# Nanobody edits against a Pedobacter DUF4279 protein

The target was a DUF4279 domain-containing protein from an unclassified Pedobacter.

Target sequence: MIEKQNEFGCTLIIDTEEENPRIVTDLTGILSSECLIKGENKVKFKSKDAIPGQFNLYNLWILKVDNRQFPKGYLNSSIELMLDLLDDKKDEMLGVLKRFPKNHLVCHGYFYEVNPYFLFDKKLIERLNYYHIDVEFDIYCLPSIGDLG

Starting nanobody, numbered sequentially along the chain: QVQLQESGGGLVQAGGSLRLSCTVSGRPLGFGGMGWFRQAAGKGREFVAAMGRIGGRTYHTDSVKGRFTISKDSAKNTMYLQMNSLKPEDTAVYYCAHSDLFWPTTNEEDYPNWGQGTQVTVSS

Predicted structure:
Amino acid sequence: MIEKQNEFGCTLIIDTEEENPRIVTDLTGILSSECLIKGENKVKFKSKDAIPGQFNLYNLWILKVDNRQFPKGYLNSSIELMLDLLDDKKDEMLGVLKRFPKNHLVCHGYFYEVNPYFLFDKKLIERLNYYHIDVEFDIYCLPSIGDLG
Amino acid sequence: QVQLQESGGGLVQAGGSLRLSCTVSGRPLGFGGMGWFRQAAGKGREFVAAMGRIGGRTYHTDSVKGRFTISKDSAKNTMYLQMNSLKPEDTAVYYCAHSDLFWPTTNEEDYPNWGQGTQVTVSS
């Protein structure tokens, strides 16, 4: 019998506006999980005409952290892991975040049968404050999987 | 497995309004975004509007900008498309779609889950 596990993670999204999103990696050395290049269309066509509205809308640099391997972890654990990745190049990353102010740090999760627990201690708050970034929470408390199926 | 059910379609006179609903079941809206597409008779399916989960980002195709507004009610697990100032060229089957992406996307391939569609007919 497999025990249900909470799923949660943290995603940093940087909109590089008119710049190629690889500039974030170029400036920081931090590899993205994914880059989206504005205007790219992934669907190949036999004609020269692209289908309108079927291409990327933004230049996005995306870094994802999740803790699917941590069945007893807390949501703040994913934020701390994200900050550990950023802190290796913290001055360069702060510069990037100032240069590209349309950025989001999203903490997301599915919690089963219990309410989520959060602890943002003074140290974690100080680390976040260094980067001048907002933290968004997108949390779902779900019934047992059997209730949905 | 995500299931989507559209409602709110119907017949309306030009200049009128409708609100479409898309209820998501089987999984919450989750980590993803939602989109509306439409298909007029004899034409390919086209993008109408999308919303991602982050930062309140939305995108509307140019032909509906200012007339249609996408929104959601997370407590009801429902997305809406408010359609105002309807025109006969808005006549189509409207489909809702769900993606695990946080940002809005216009690409059909980014949406693995689709509803069955609801007919909107705008008469002159």
């Amino acid at each position: 019998m497999i025990e249900k596990q909470n799923e949660f993670g943290c995603t940093l999204i940087i909109d590089t506006e008119e710049e190629n999103p690889r500039i974030v990696t170029d400036l920081t050395g931090i590899l993205s999980s994914e880059c989206l290049i504005k205007g790219e269309n992934k669907v190949k066509f036999k004609s020269k005409d692209a289908i309108p509205g079927q291409f990327n809308l933004y230049n996005l640099w995306i870094l994802k952290v999740d803790n699917r391997q941590f069945p007893k972890g807390y949501l703040n654990s994913s934020i701390e892991l994200m900050l550990d990745l950023l802190d290796d190049k913290k001055d360069e990353m702060l510069g990037v975040l100032k240069r590209f102010p349309k950025n989001h740090l999203v903490c997301h999760g599915y919690f089963y049968e219990v309410n989520p627990y959060f602890l943002f201690d003074k140290k974690l708050i100080e680390r976040l404050n260094y980067y001048h970034i907002d933290v968004e929470f997108d949390i779902y408390c779900l019934p047992s999987i059997g209730d949905l199926g | 497995q995500v299931q989507l059910q559209e409602s709110g379609g119907g017949l309306v006179q030009a200049g009128g309004s409708l609100r479409l609903s898309c209820t998501v079941s089987g999984r919450p809206l989750g980590f993803g975004g939602m989109g509306w597409f439409r298909q007029a008779a004899g034409k390919g399916r086209e993008f109408v509007a999308a919303m991602g989960r982050i930062g309140g980002r939305t995108y509307h195709t140019d032909s509906v900008k200012g007339r249609f507004t996408i929104s959601k009610d997370s407590a009801k697990n429902t997305m809406y498309l408010q359609m105002n100032s309807l025109k006969p060229e808005d006549t189509a089957v409207y489909y809702c779609a769900h993606s695990d992406l946080f940002w809005p996307t216009t690409n059909e391939e980014d949406y693995p889950n689709w509803g069955q569609g609801t007919q909107v007919t705008v008469s002159s």

All structures and binding effects here were computed, not measured, and may be mistaken.

## Round 1: glycine 26 to aspartate, isoleucine 54 to alanine

In the binder, Gly26 of CDR1 grazed target Leu148, and Ile54 of CDR2 rested on target Ile13, His104 and Val106. In the double variant, predicted recognition of the target was poorer than in the starting design. No reliable pose emerged. Alanine may have left a hydrophobic patch uncovered, though the aspartate could also have contributed.

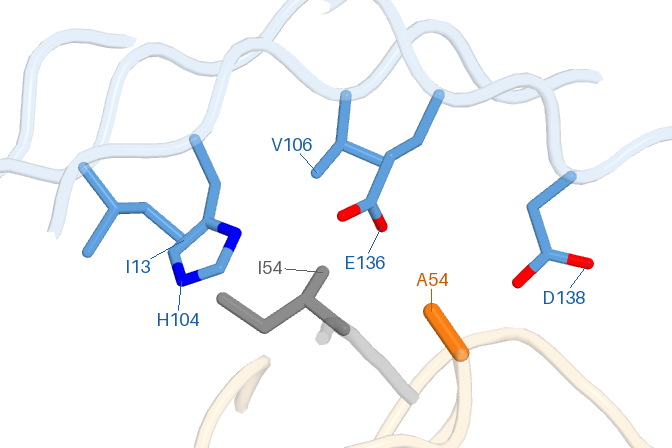
Isoleucine 54 to alanine, overlaid on the earlier pose, with the old side chain gray, the new one orange, and target residues including Ile13, His104 and Val106 blue. Here and below, any dashes link polar atoms that lie close in one sampled model; some don't hold up in repeat predictions, and the text doesn't count them.

## Round 2: proline 104 to tryptophan

The binder's Pro104, in CDR3, lay against target Tyr58. The computed verdict on tryptophan was a loss. The variant could not be placed with confidence. Proline restricts the backbone, so the edit may have loosened the loop or simply added too much bulk.

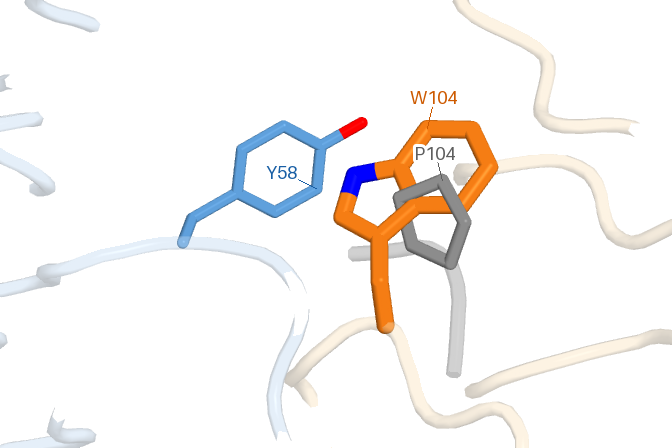
Proline 104 to tryptophan, overlaid on the earlier pose beside target Tyr58.

## Round 3: arginine 53 to alanine

Arg53, in CDR2, formed a salt bridge with target Asp138. Carrying alanine, the binder was predicted to bind worse than the working design. Its pose was uncertain, but losing the charge pair was a plausible cause.

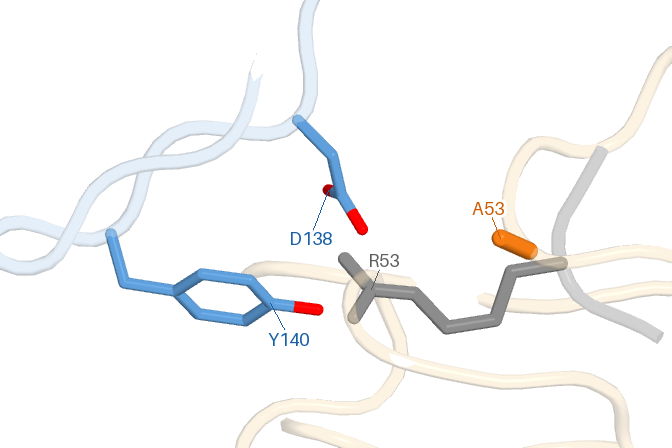
Arginine 53 to alanine, with target Asp138 and Tyr140.

## Round 4: proline 28 to valine, tryptophan 103 to isoleucine

Pro28 in CDR1 touched target Tyr110, Tyr140 and Leu142, while Trp103 in CDR3 covered target Ile13, Leu36, Leu60 and Ile62. Modelled recognition was poorer in this variant, which had no dependable pose. Isoleucine was perhaps too small to span that aliphatic patch, although the two edits were not separated.

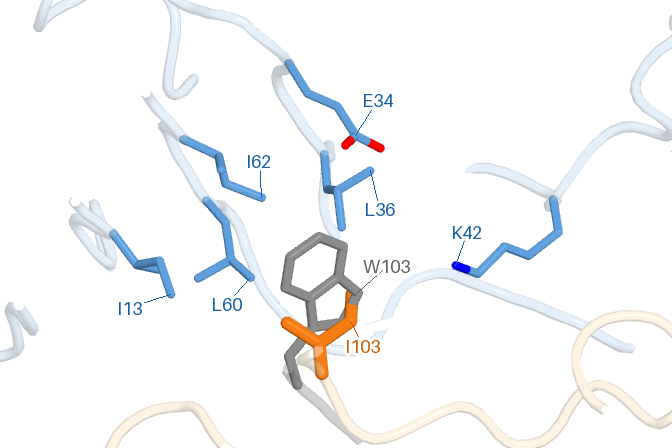
Tryptophan 103 to isoleucine, with target Ile13, Leu36, Leu60 and Ile62.

## Round 5: isoleucine 54 to tyrosine

This edit put an aromatic ring where binder Ile54 met target Ile13, His104 and Val106. The predicted verdict was a loss. New contacts could not be assigned, but the ring may have been too large for the space.

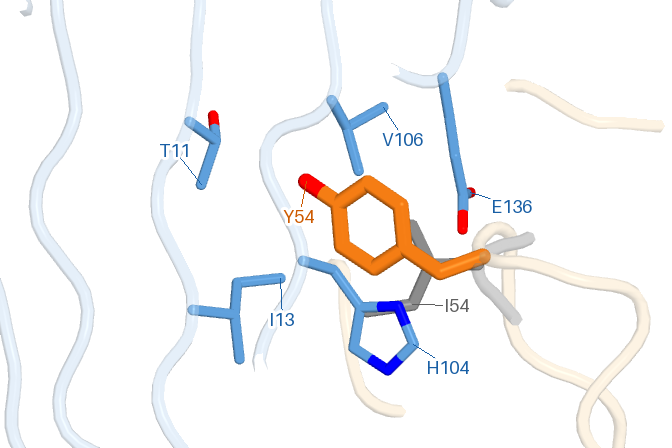
Isoleucine 54 to tyrosine, overlaid on the earlier pose near target Ile13, His104 and Val106.

## Round 6: isoleucine 54 to threonine

Threonine kept the branched shape of binder Ile54 but brought a hydroxyl to the same target patch. With it, the binder was expected to bind worse than the working design, and its placement was unresolved. Together with rounds 1 and 5, this suggested a preference for a medium-sized nonpolar side chain.

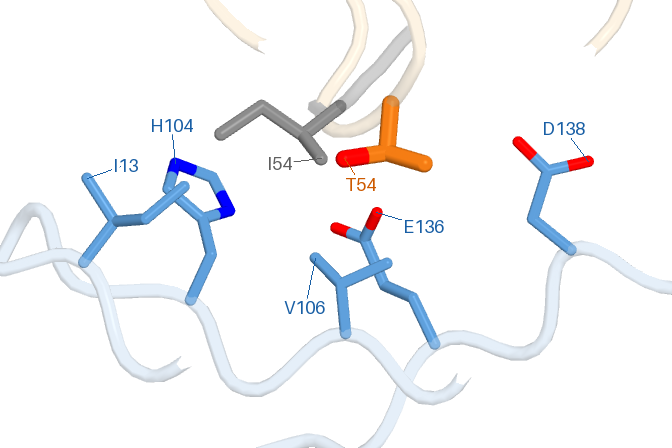
Isoleucine 54 to threonine, overlaid on the earlier pose near target Ile13, His104 and Val106.

## Round 7: tyrosine 59 to valine

Tyr59, in CDR2, leaned on target Leu57. In the valine variant, predicted recognition was intact. Valine still reached that leucine, so the ring and hydroxyl seemed dispensable. The edit was not kept.

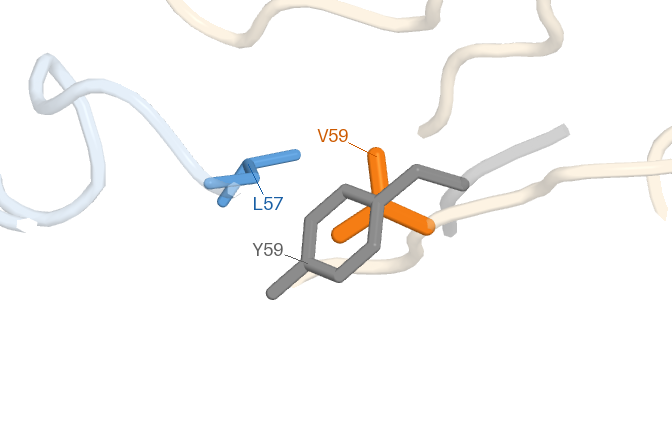
Tyrosine 59 to valine, with target Leu57.

## Round 8: isoleucine 54 to tyrosine, threonine 106 to asparagine

Binder Ile54 sat on target Ile13, His104 and Val106. Thr106, in CDR3, hydrogen-bonded to the backbone of target Gly53 and Phe55 and touched target Leu57. The computed verdict on the pair was a loss, with no trustworthy pose. The tyrosine had already been unfavorable alone, so the asparagine's own effect remained unknown.

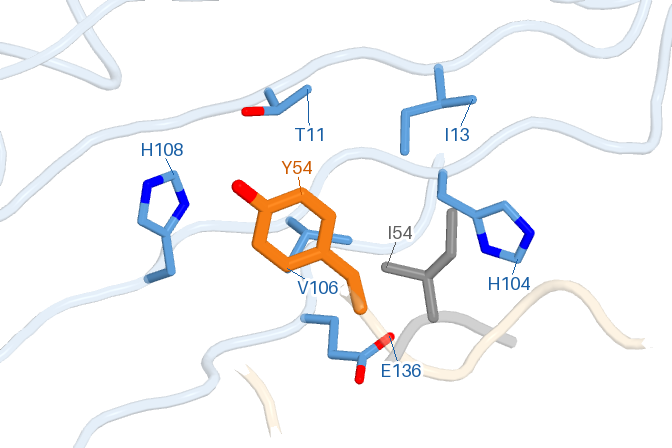
Isoleucine 54 to tyrosine, with target Ile13, His104, Val106 and His108.

## Round 9: glycine 30 to lysine, tyrosine 59 to tryptophan

Gly30, in CDR1, skimmed target Tyr110, Asp138 and Tyr140, and binder Tyr59 met target Leu57. Carrying both larger residues, the binder was predicted to bind worse than the working design. No clear pose was found, and either residue could have crowded the interface.

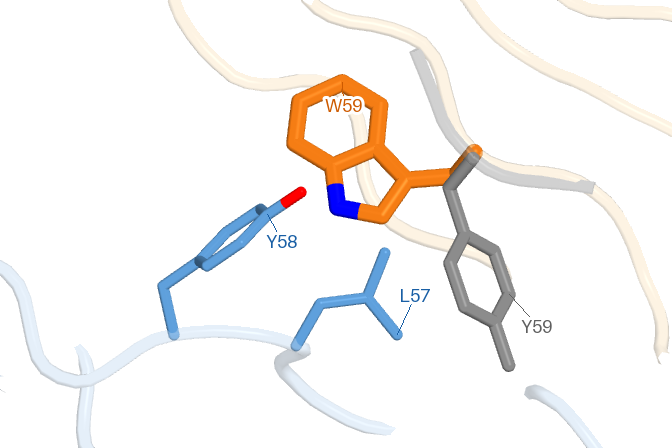
Tyrosine 59 to tryptophan, overlaid on the earlier pose beside target Leu57 and Tyr58.

## Round 10: glycine 30 to phenylalanine, tyrosine 59 to leucine

The same binder positions were edited, one near target Tyr110, Asp138 and Tyr140 and the other on target Leu57. Modelled recognition was poorer, and the binding geometry was uncertain. Since position 59 had tolerated valine, suspicion fell on position 30, which may have lacked room for a side chain.

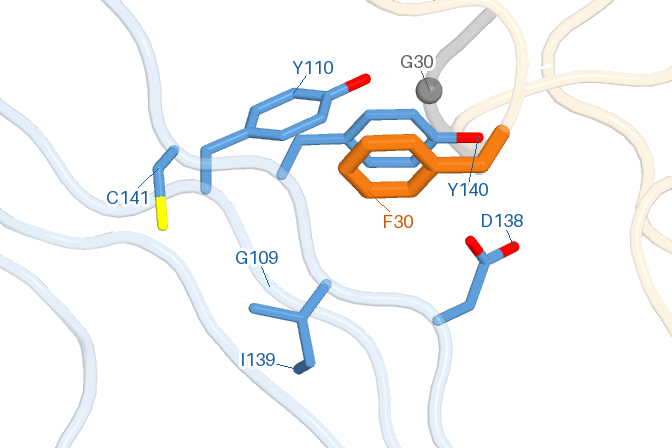
Glycine 30 to phenylalanine, overlaid on the earlier pose near target Tyr110, Asp138 and Tyr140.

## Round 11: glycine 55 to phenylalanine, threonine 106 to valine

Gly55, in CDR2, only brushed target His104 and Glu136. Binder Thr106 hydrogen-bonded to the target backbone at Gly53 and Phe55 and lay against target Leu57. The predicted verdict was a gain, and both edits entered the working design.

The binder's new Phe55 settled against target Lys102, Asn103 and His104, while its Val106 gave up the hydrogen bonds and nestled against target Gln54, Phe55 and Leu57. Binder Arg53 gained a salt bridge to target Glu136. Binder Pro28, Ile54 and Phe102 lost contact with target Tyr110, Val106 and His108, respectively. Added nonpolar burial may have outweighed these losses, but neither edit could be credited alone.

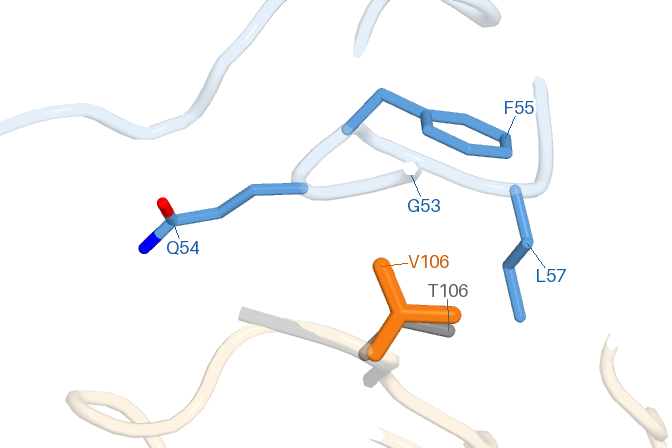
Threonine 106 to valine, with target Gly53, Gln54, Phe55 and Leu57.

## Round 12: glutamate 109 to aspartate

Glu109, in CDR3, made glancing contact with target Lys44. Carrying aspartate, the binder was expected to bind like the working design. The shorter acid touched and hydrogen-bonded to target Gln54, and binder Phe102 picked up target Thr11. The new bond may have done little more than replace one to water. The edit was not carried forward.

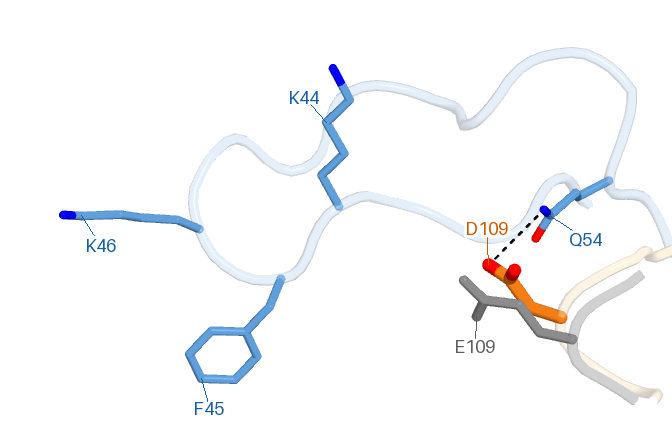
Glutamate 109 to aspartate, with target Lys44, Phe45, Lys46 and Gln54.

## Round 13: phenylalanine 31 to arginine

Phe31, in CDR1, rested against target Tyr110 and Tyr140. In the arginine variant, predicted recognition was about the same. Arginine kept both contacts and added a salt bridge to target Asp138, while binder Pro28 lost target Tyr140. These changes may have cancelled out, and phenylalanine stayed.

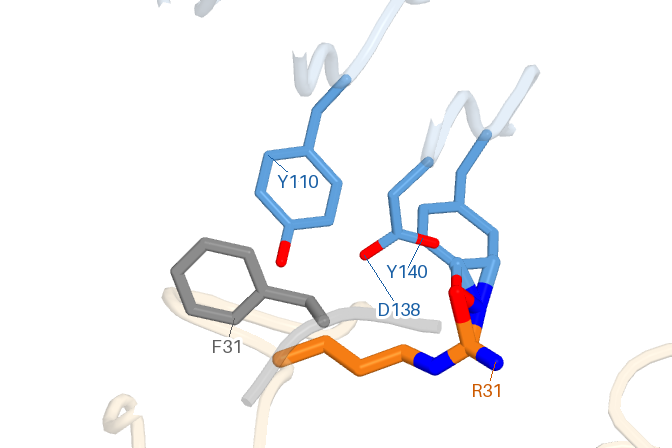
Phenylalanine 31 to arginine, with the old binder overlaid on the new pose near target Tyr110, Asp138 and Tyr140.

## Round 14: glycine 32 to tyrosine

Gly32, in CDR1, had no consistent contact with the target. The computed verdict on tyrosine was a gain, and it joined the working design. Tyrosine had no lasting target partner either, so contacts did not explain the result. It may have steadied the binder's own loops.

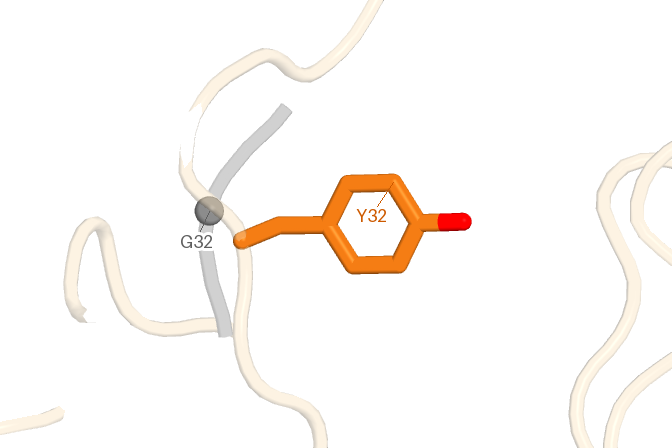
Glycine 32 to tyrosine, with no target residue near enough to draw.

## Round 15: tryptophan 103 to alanine, glutamate 108 to phenylalanine

In CDR3, Trp103 now covered target Ile13, Leu36, Tyr58, Leu60 and Ile62, and Glu108 grazed target Gln54. With both edits, the binder was predicted to bind far worse than the working design. No pose could be trusted. Stripping the indole from its hydrophobic patch was the likelier cause, though it was not tested alone.

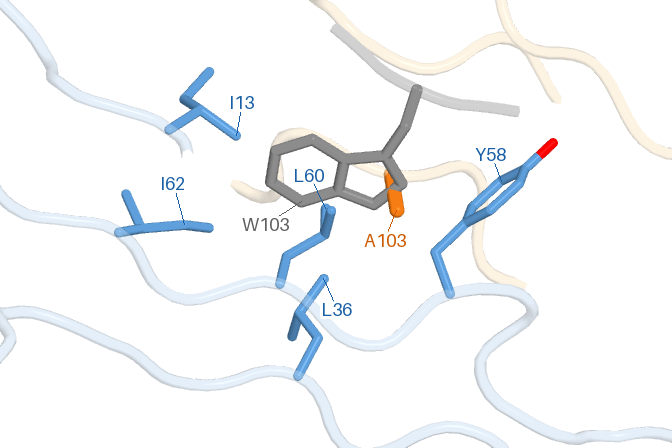
Tryptophan 103 to alanine, with target Ile13, Leu36, Tyr58, Leu60 and Ile62.

## Round 16: tryptophan 103 to phenylalanine, asparagine 107 to leucine

Binder Trp103 occupied that same patch, while Asn107 in CDR3 touched target Gln54 and hydrogen-bonded to the backbone of target Phe55. Modelled recognition was far poorer in this variant, whose placement was unclear. Phenylalanine offered less surface and leucine could not form the side-chain hydrogen bond, so either or both may have been responsible.

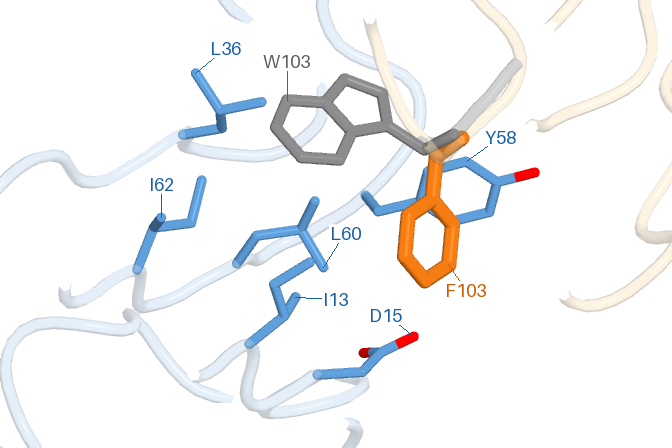
Tryptophan 103 to phenylalanine, overlaid on the earlier pose near target Ile13, Leu36, Tyr58, Leu60 and Ile62.

## Round 17: leucine 101 to arginine

Leu101, in CDR3, had no stable partner on the target. The predicted verdict on arginine was a large gain, and the edit was kept.

Binder Arg101 formed a salt bridge with target Glu34, and the pose shifted. Binder Phe31 gained contacts with target Val106, Glu136 and Asp138, while the salt bridges from binder Arg53 to target Asp138 and binder Arg57 to target Asp15 disappeared. Pairing a long, positive side chain with an acid beside the hydrophobic patch probably drove the gain, perhaps helped by the repacking.

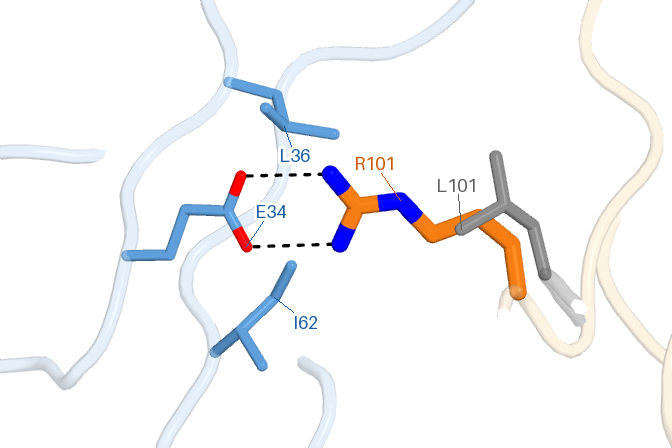
Leucine 101 to arginine, with target Glu34, Leu36 and Ile62.

## Round 18: arginine 101 to asparagine, phenylalanine 102 to tyrosine

Binder Arg101 paired with target Glu34, and its neighbor Phe102 sat on target Ile13, Val106 and His108. Carrying these edits, the binder was expected to bind far worse than the working design.

Asn101 found no regular partner, and Tyr102 kept target Ile13 and Val106 but lost His108. Binder Phe31 left target Val106 and Glu136, and binder Phe55 lost a backbone hydrogen bond to target Tyr58. Binder Arg57 regained target Asp15 and touched target Tyr58, but came near the like charge of target Lys102. Losing the Glu34 bridge was a likely cause given round 17, although the added hydroxyl may also have mattered.

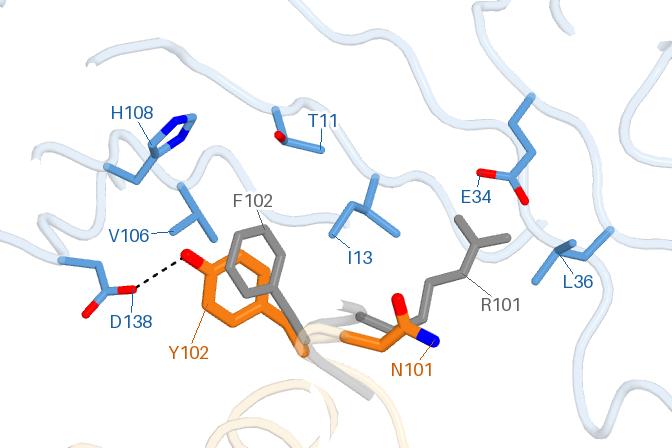
Arginine 101 to asparagine and phenylalanine 102 to tyrosine, with target Ile13, Glu34, Val106 and His108.

## The final design

The best design carried glycine 32 to tyrosine, glycine 55 to phenylalanine, leucine 101 to arginine and threonine 106 to valine. It was predicted to bind far better than the start, with a confidently modelled interface.

Final sequence: QVQLQESGGGLVQAGGSLRLSCTVSGRPLGFYGMGWFRQAAGKGREFVAAMGRIFGRTYHTDSVKGRFTISKDSAKNTMYLQMNSLKPEDTAVYYCAHSDRFWPTVNEEDYPNWGQGTQVTVSS

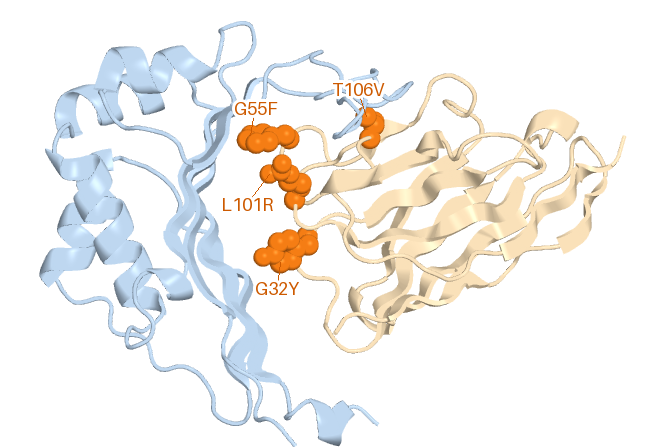
The whole final complex, with the target pale blue, the binder pale orange and side chains that differ from the start as orange spheres.

## What the predictions favored

The predictions favored a CDR3 with a large aromatic, Trp103, over target Ile13, Leu36, Tyr58, Leu60 and Ile62, flanked by nonpolar Phe102 and compact Pro104. The clearest single gain came from a long, positive side chain at binder position 101, facing target Glu34. Nonpolar Val106 and hydrogen-bonding Asn107 of the binder held the target loop around Phe55.

Elsewhere in the binder, the favored combination had medium-sized, nonpolar Ile54 and aromatic Phe55 near target His104, plus Tyr32, whose benefit appeared indirect. Positions 31, 59 and 109 tolerated arginine, valine and aspartate, respectively, without predicted gain.

The predictions argued against shrinking, enlarging or adding polarity to binder position 54, and against tryptophan at 104. Removing Arg53 was unfavorable in the starting pose. On the weaker evidence of paired edits, they also discouraged bulky residues at binder position 30, smaller ones at 103, and giving up the charge at 101.